The target was a DUF6960 family protein from Deinococcus, or possibly one domain of it.

Target sequence: MEKVRRFGLYPWFEEHGVHLVHSDDLDAWRALGPYGRVFELLGEEGEYLALGYGDQIFWVRPELWRELRDVPFGVGDRVQTQDRIEGIIYEALWHHQHEQAFYLILKQGRRTTKRYSKYDLT

Starting minibinder sequence: QFSEEELEELEDAAAVLENIIGNAGENGSRERMREIFERYAKDMGYSSRVIAIMLKIFDRLIRERQ

The predicted pose of the binder on its target:
Amino acid sequence: MEKVRRFGLYPWFEEHGVHLVHSDDLDAWRALGPYGRVFELLGEEGEYLALGYGDQIFWVRPELWRELRDVPFGVGDRVQTQDRIEGIIYEALWHHQHEQAFYLILKQGRRTTKRYSKYDLT
Amino acid sequence: QFSEEELEELEDAAAVLENIIGNAGENGSRERMREIFERYAKDMGYSSRVIAIMLKIFDRLIRERQ
Repeated sequence: MEKVRRFGLYPWFEEHGVHLVHSDDLDAWRALGPYGRVFELLGEEGEYLALGYGDQIFWVRPELWRELRDVPFGVGDRVQTQDRIEGIIYEALWHHQHEQAFYLILKQGRRTTKRYSKYDLT
Repeated sequence: QFSEEELEELEDAAAVLENIIGNAGENGSRERMREIFERYAKDMGYSSRVIAIMLKIFDRLIRERQ
């Protein structure tokens, strides 16, 4: 029995306050633009959650965290399409109407633009 | 006049627009909401046509609600 991976949203605006994001992470957080991105919850320490997005980790306060259900993959995961194309997820975004994550993948180091759902990947 | 893909993009854009407005609260900046929407739409890979249409709708909705 392995650890269950947890995913969620952090719909942050500057007006919510910069104090919600650890000061060491704030510049990278702004550069990423966190709204609508699907983060992995990697852990908790004190008053902060550790949110992963590929090789980046952001320490944030829990106030805006919205956990999602039925999200099987995150940024950085190696996946295969039904066409037997192998790739690495480089973006994970929440499709608000369908209430599911959509993914973009790298093929051989090149970004592609097709949007994949969990049903399109293994 | 819209493809099936464009119709789906418009539906999500409307849903995310409502989500952005709801999460921004009364202190939310119109310009910041617009920037967040535009970035989301571009990262999601929506066509420039859909983005332009939704930005016009967004600007109208924000003006009428503020």

All structures and binding outcomes here were computed by a predictive model, and none was measured in an experiment.

Trial 1 made R32M in the binder's second helix, where Arg32 lay against target Phe13, Glu14 and Glu15 and formed a salt bridge with Glu15. The edit was computed to be unfavorable, and the model could no longer place the binder reliably. Methionine is long but uncharged, so losing the salt bridge may have contributed.

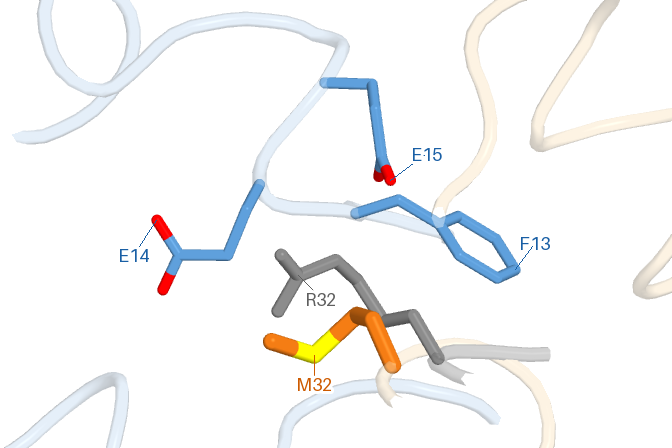
R32M beside target Phe13, Glu14 and Glu15, with the old side chain gray, the new one orange and target residues blue. In every panel, a dashed line is a polar contact in that particular model; only those that persist from model to model count as bonds in the text.

Trial 2 tested E18V in the first helix, at a glutamate with no lasting target contact. The edit was predicted to be tolerated, without a gain. Valine made no steady contact either, which probably explained the indifference.

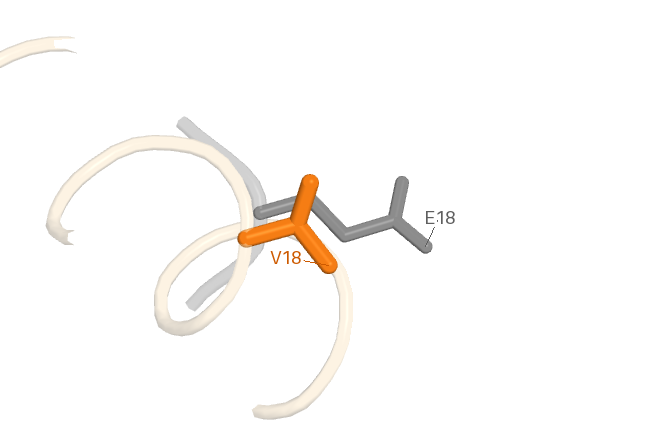
E18V, with no target residue near enough to draw.

In trial 3, R32K replaced the arginine that paired with target Glu15. This was a predicted loss, and the binding position was again uncertain. Since neither methionine nor positively charged lysine could stand in, the site seemed to need arginine's reach or its flat guanidinium group, which can donate several hydrogen bonds.

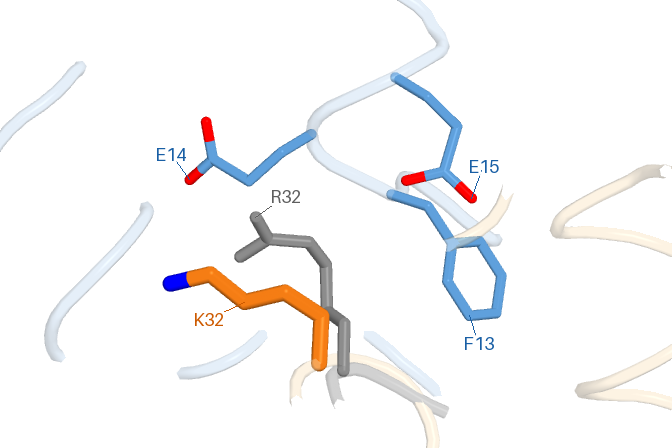
R32K with target Phe13, Glu14 and Glu15.

Trial 4 combined E11R and N19D in the first helix with I36V in the second. Glu11 had rested on target Gln97, Asn19 had hydrogen-bonded to Tyr35 and touched His96, and Ile36 had lain against Phe13 and Tyr35. The combination was superior by the score and became the current lead.

Arg11 only grazed target Gln97, Asp19 kept a hydrogen bond to Tyr35 while leaning on that ring and His96, and Val36 retained both aromatic partners. Binder Asp43 also no longer sat near the like-charged target Glu91. Any of these changes might have helped, and no single edit could be credited.

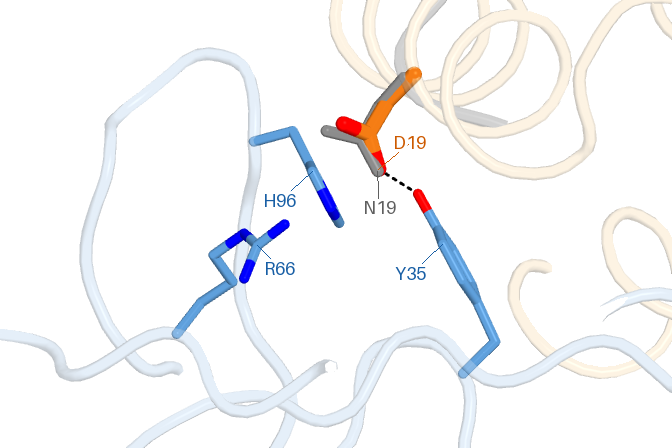
N19D among target Tyr35, Arg66 and His96.

Trial 5 introduced S29H in the loop between the first two helices, where Ser29 hydrogen-bonded through its backbone to target Glu15. The variant was less likely to bind, by the model. His29 kept that bond, so the contacts did not explain the loss, though the bulkier ring may have suited the loop poorly.

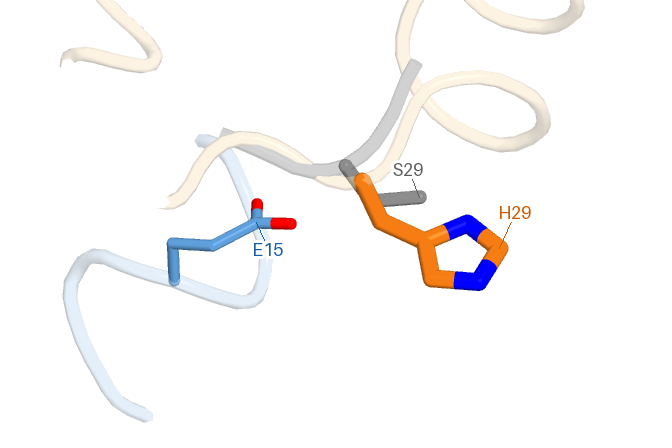
S29H next to target Glu15.

Trial 6 tried D12S in the first helix. Asp12 lay against target His95 and hydrogen-bonded to the backbone of His96 and Gln97. The score was essentially unchanged. Ser12 bonded to His95 and made a backbone hydrogen bond with Gln97, apparently an even exchange of polar contacts.

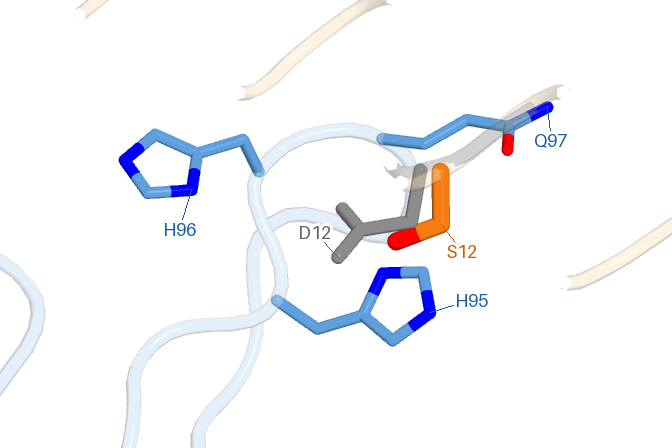
D12S with target His95, His96 and Gln97.

Trial 7 made D12N at the same aspartate, beside the target's His95 to Gln97 stretch. The edit was predicted to be advantageous and was carried forward. Asn12 kept the aspartate's contacts and added a hydrogen bond to His95, although binder Tyr40 and Met44 lost some packing. Serine had removed the charge without benefit, so the gain probably came from an amide that preserved aspartate's shape and could both donate and accept hydrogen bonds.

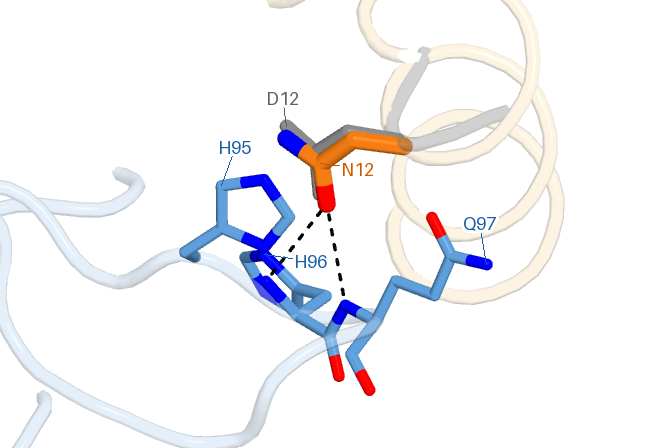
D12N with target His95, His96 and Gln97.

In trial 8, E8D shortened a first-helix glutamate that hydrogen-bonded to target His95 and touched His98. The result was level with the current lead, which stayed. Asp8 bonded to both histidines, suggesting that either acid could serve here.

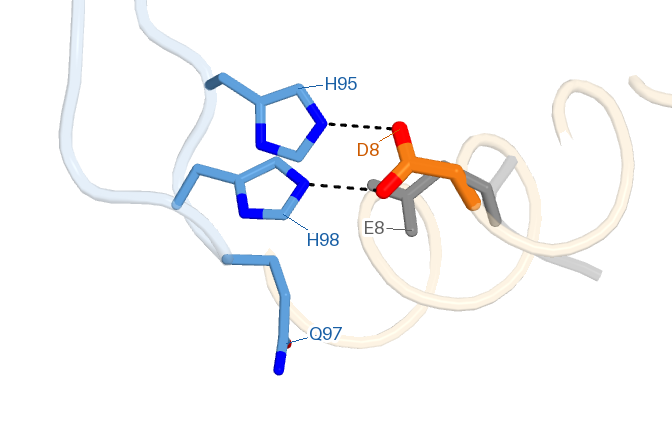
E8D near target His95, Gln97 and His98.

Trial 9 tested S29D at the loop serine whose backbone bonded to target Glu15. The edit was computed to be neutral. The bond persisted, while binder Arg11, Arg32 and Arg39 each lost a packing contact. Compared with histidine, the smaller aspartate may have been easier to accommodate.

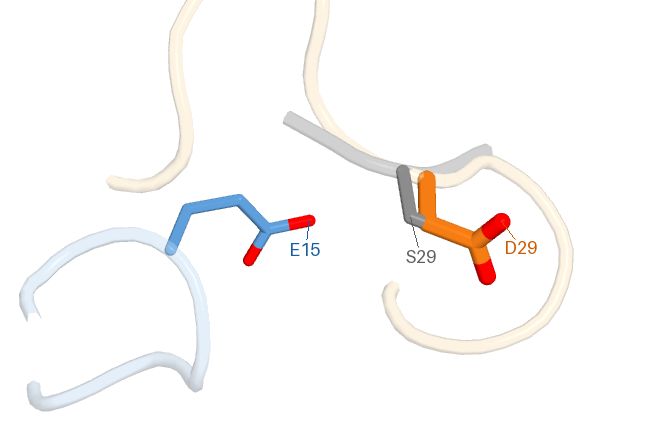
S29D next to target Glu15.

Trial 10 made Y40I in the second helix. Tyr40 lay against target Tyr35 and Gly36 and hydrogen-bonded to the backbone of Trp94. The model predicted neither gain nor loss. Ile40 touched only Tyr35, and binder Glu5 and Glu9 lost their salt bridges to target Arg115. New contacts from binder Ala15, Asp19 and Ile20 to target His96 or Tyr35 may have compensated.

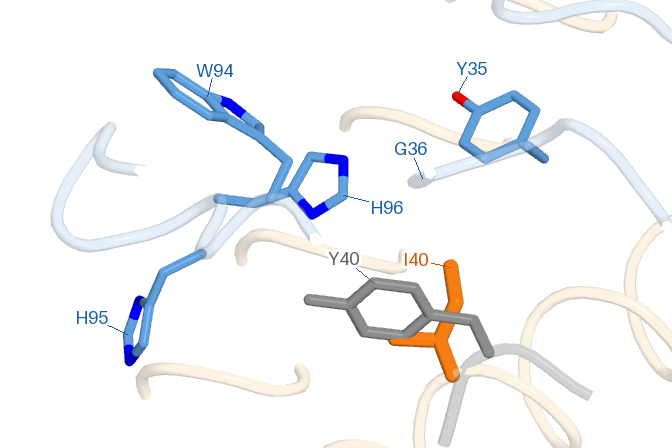
Y40I with target Tyr35, Gly36, Trp94, His95 and His96.

Trial 11 put E8Y at the glutamate beside target His95 and His98. The design was inferior by the score. Tyr8 found no stable partner, and binder Arg11 and Arg32 lost some packing. Since both acids had been acceptable, a large aromatic ring seemed a poor match for this polar edge.

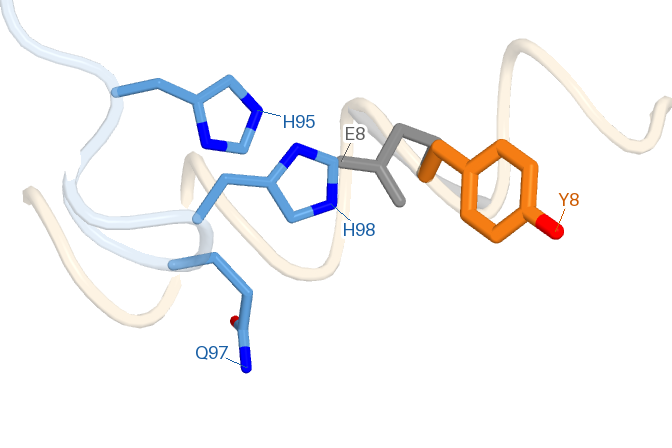
E8Y near target His95, Gln97 and His98.

In trial 12, V16Y enlarged a first-helix valine seated against target Tyr35 and His96. A large predicted loss followed. Tyr16 touched the same residues, and its neighbors gained a few contacts, but binder Tyr40 came away from target Tyr35 and Gly36, and binder Asn23 from Phe13. The ring probably crowded the center of the interface.

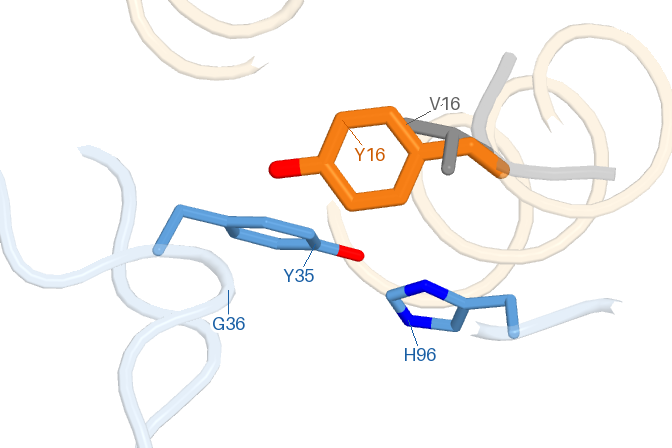
V16Y against target Tyr35, Gly36 and His96.

Trial 13 tested N23S near the end of the first helix. Asn23 touched target Pro11 and Phe13, hydrogen-bonded to Arg66 and made a backbone hydrogen bond with His16. The variant was more likely to bind, by the model, and became the current lead. Ser23 kept both bonds and gave up the packing. The contacts offered no clear reason, but a smaller polar group may have fitted more easily.

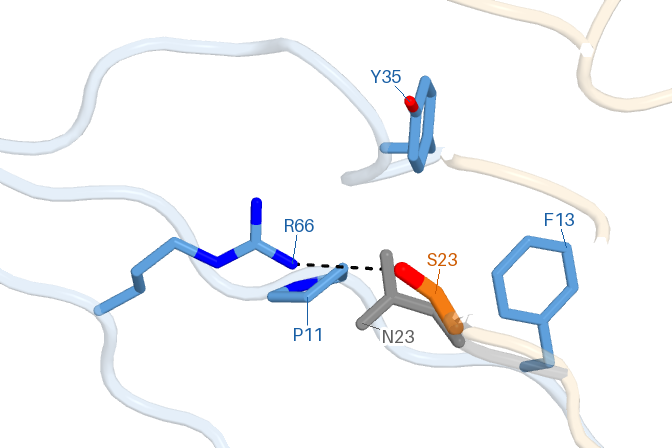
N23S among target Pro11, Phe13, Tyr35 and Arg66.

Trial 14 placed G25P in the loop after the first helix, where glycine had no consistent target contact. The score barely moved, and the edit was not kept. Pro25 settled against target Phe13, Glu15 and His16, and binder Met33 reached Phe13. Proline's restricted backbone may have offset the added packing.

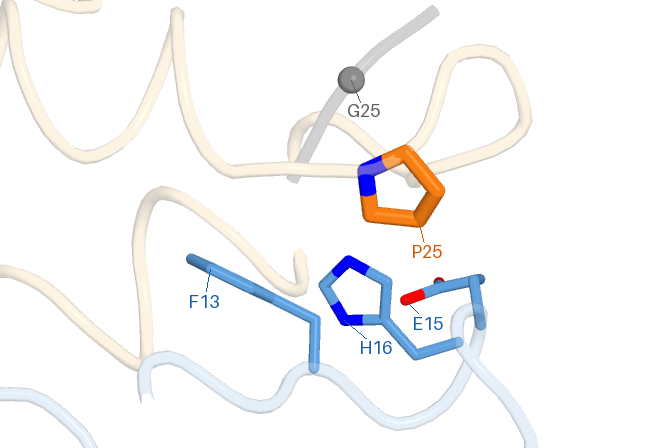
G25P beside target Phe13, Glu15 and His16.

Trial 15 made E35Q, at a second-helix glutamate that did not regularly touch the target. The edit was computed to make no real difference. Gln35 also stayed clear, so the charge there appeared unimportant.

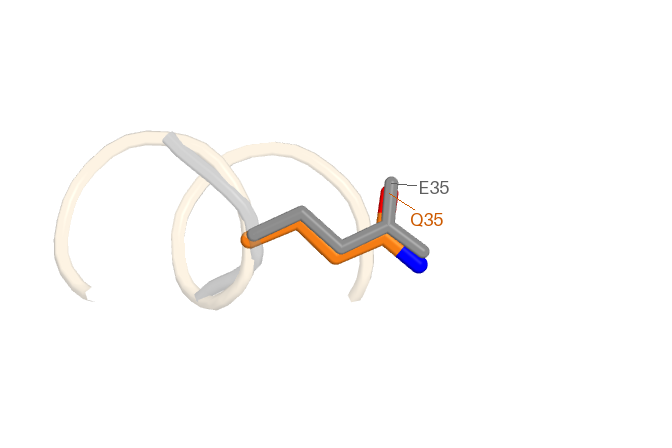
E35Q, with no target residue close enough to show.

Trial 16 tried K42Q farther along that helix, where lysine likewise lacked a steady partner. This was predicted to be tolerated but no improvement, presumably because Gln42 also remained outside the interface.

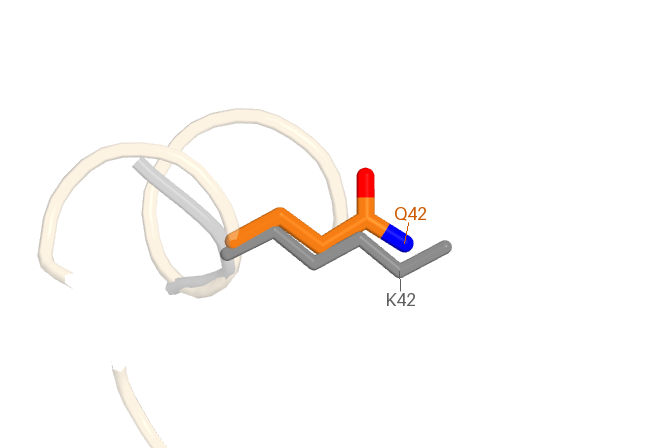
K42Q, with no target residue within drawing range.

In trial 17, I20R replaced the first-helix isoleucine that rested on target Phe13 and Tyr35. The edit was predicted to be severely damaging, and no dependable binding arrangement emerged. Arginine probably forced a long, charged side chain into a space suited to compact nonpolar packing.

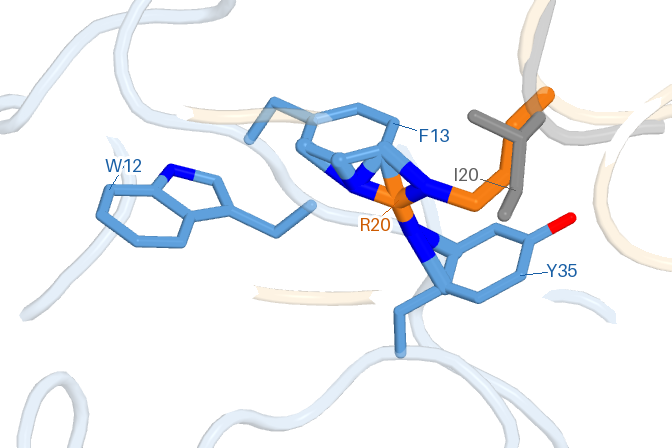
I20R with target Trp12, Phe13 and Tyr35.

Trial 18 repeated E8D on the current lead, in which Glu8 only brushed target Gln97 and His98. It was again even by the score and was set aside. Asp8 hydrogen-bonded to target His95 and His98, and binder Asn12 and Met44 gained packing, suggesting that extra contacts in this area added little.

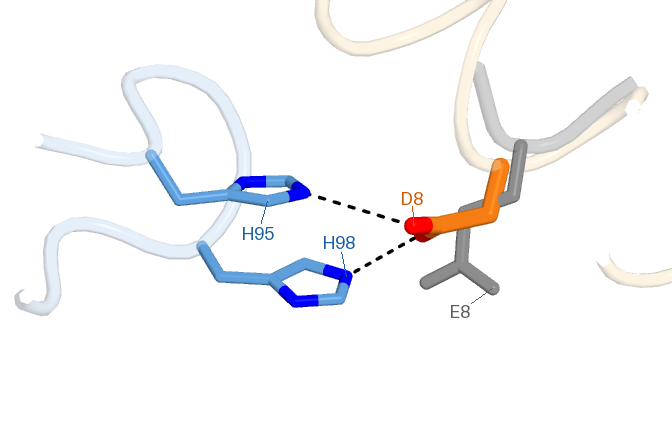
E8D with target His95 and His98.

Trial 19 reversed a second-helix charge with R39E. Arg39 hydrogen-bonded to the backbone of target Arg30, Ala31 and Leu32 and touched Gly33, while sitting near the like-charged Arg37. The edit was computed to be unfavorable. Glu39 merely skimmed Gly33. A carboxylate cannot donate hydrogen bonds to backbone carbonyls, and that loss likely outweighed any relief of repulsion.

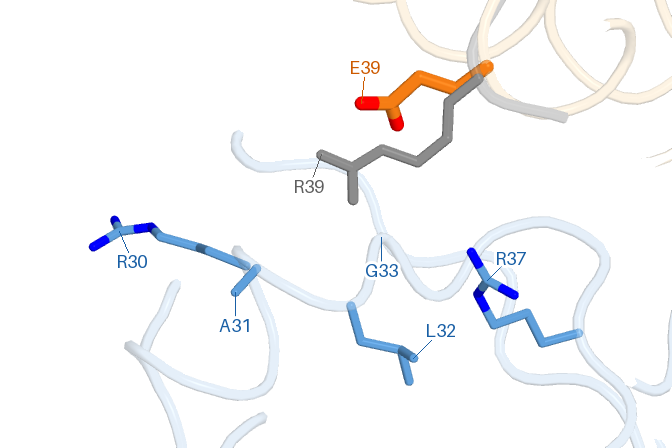
R39E with target Arg30, Ala31, Leu32, Gly33 and Arg37.

The best design overall came from trial 13 and carried E11R, D12N, N19D, N23S and I36V. It was far superior to the starting design by the score, with a confidently predicted interface.

Final sequence: QFSEEELEELRNAAAVLEDIIGSAGENGSRERMREVFERYAKDMGYSSRVIAIMLKIFDRLIRERQ

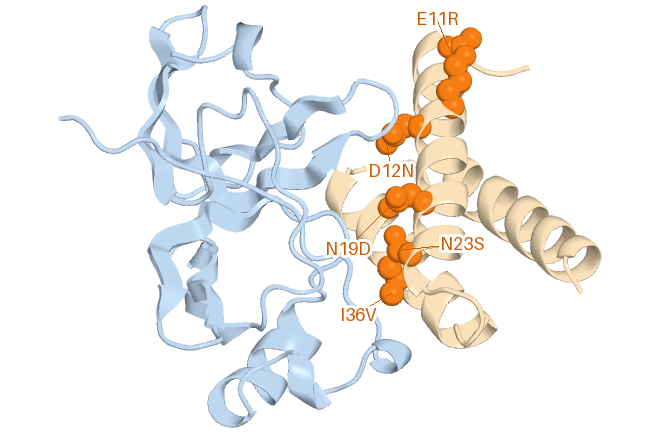
The whole final complex, with the target pale blue, the binder pale orange and side chains that differ from the start as orange spheres.

The predictions favored a compact nonpolar center, with binder Val16, Ile20, Ala24 and Val36 covering target Phe13, Tyr35 and His96. Around it, they favored asparagine at binder position 12 for target His95 to Gln97, and a small serine at 23 by target His16 and Arg66. Binder Asp19, tested only in combination, bonded to target Tyr35 and His96 and formed a salt bridge with Arg66 in the final model.

Arginine was preferred at binder position 32, facing target Glu15, and at 39, facing the backbone of target residues 30 to 32. Other modelled contacts were never edited directly: binder Glu5 and Glu9 paired with target Arg115, binder Asp43 paired with target Arg37, and binder Met44 lay on target Leu93 and Phe102. Binder positions 18, 25, 35, 40 and 42 accepted the substitutions tried, without benefit. The predictions argued most strongly against bulk at binder position 16 and a long, charged side chain at 20, and also against rings at 8 or 29 and replacing Arg32 or Arg39.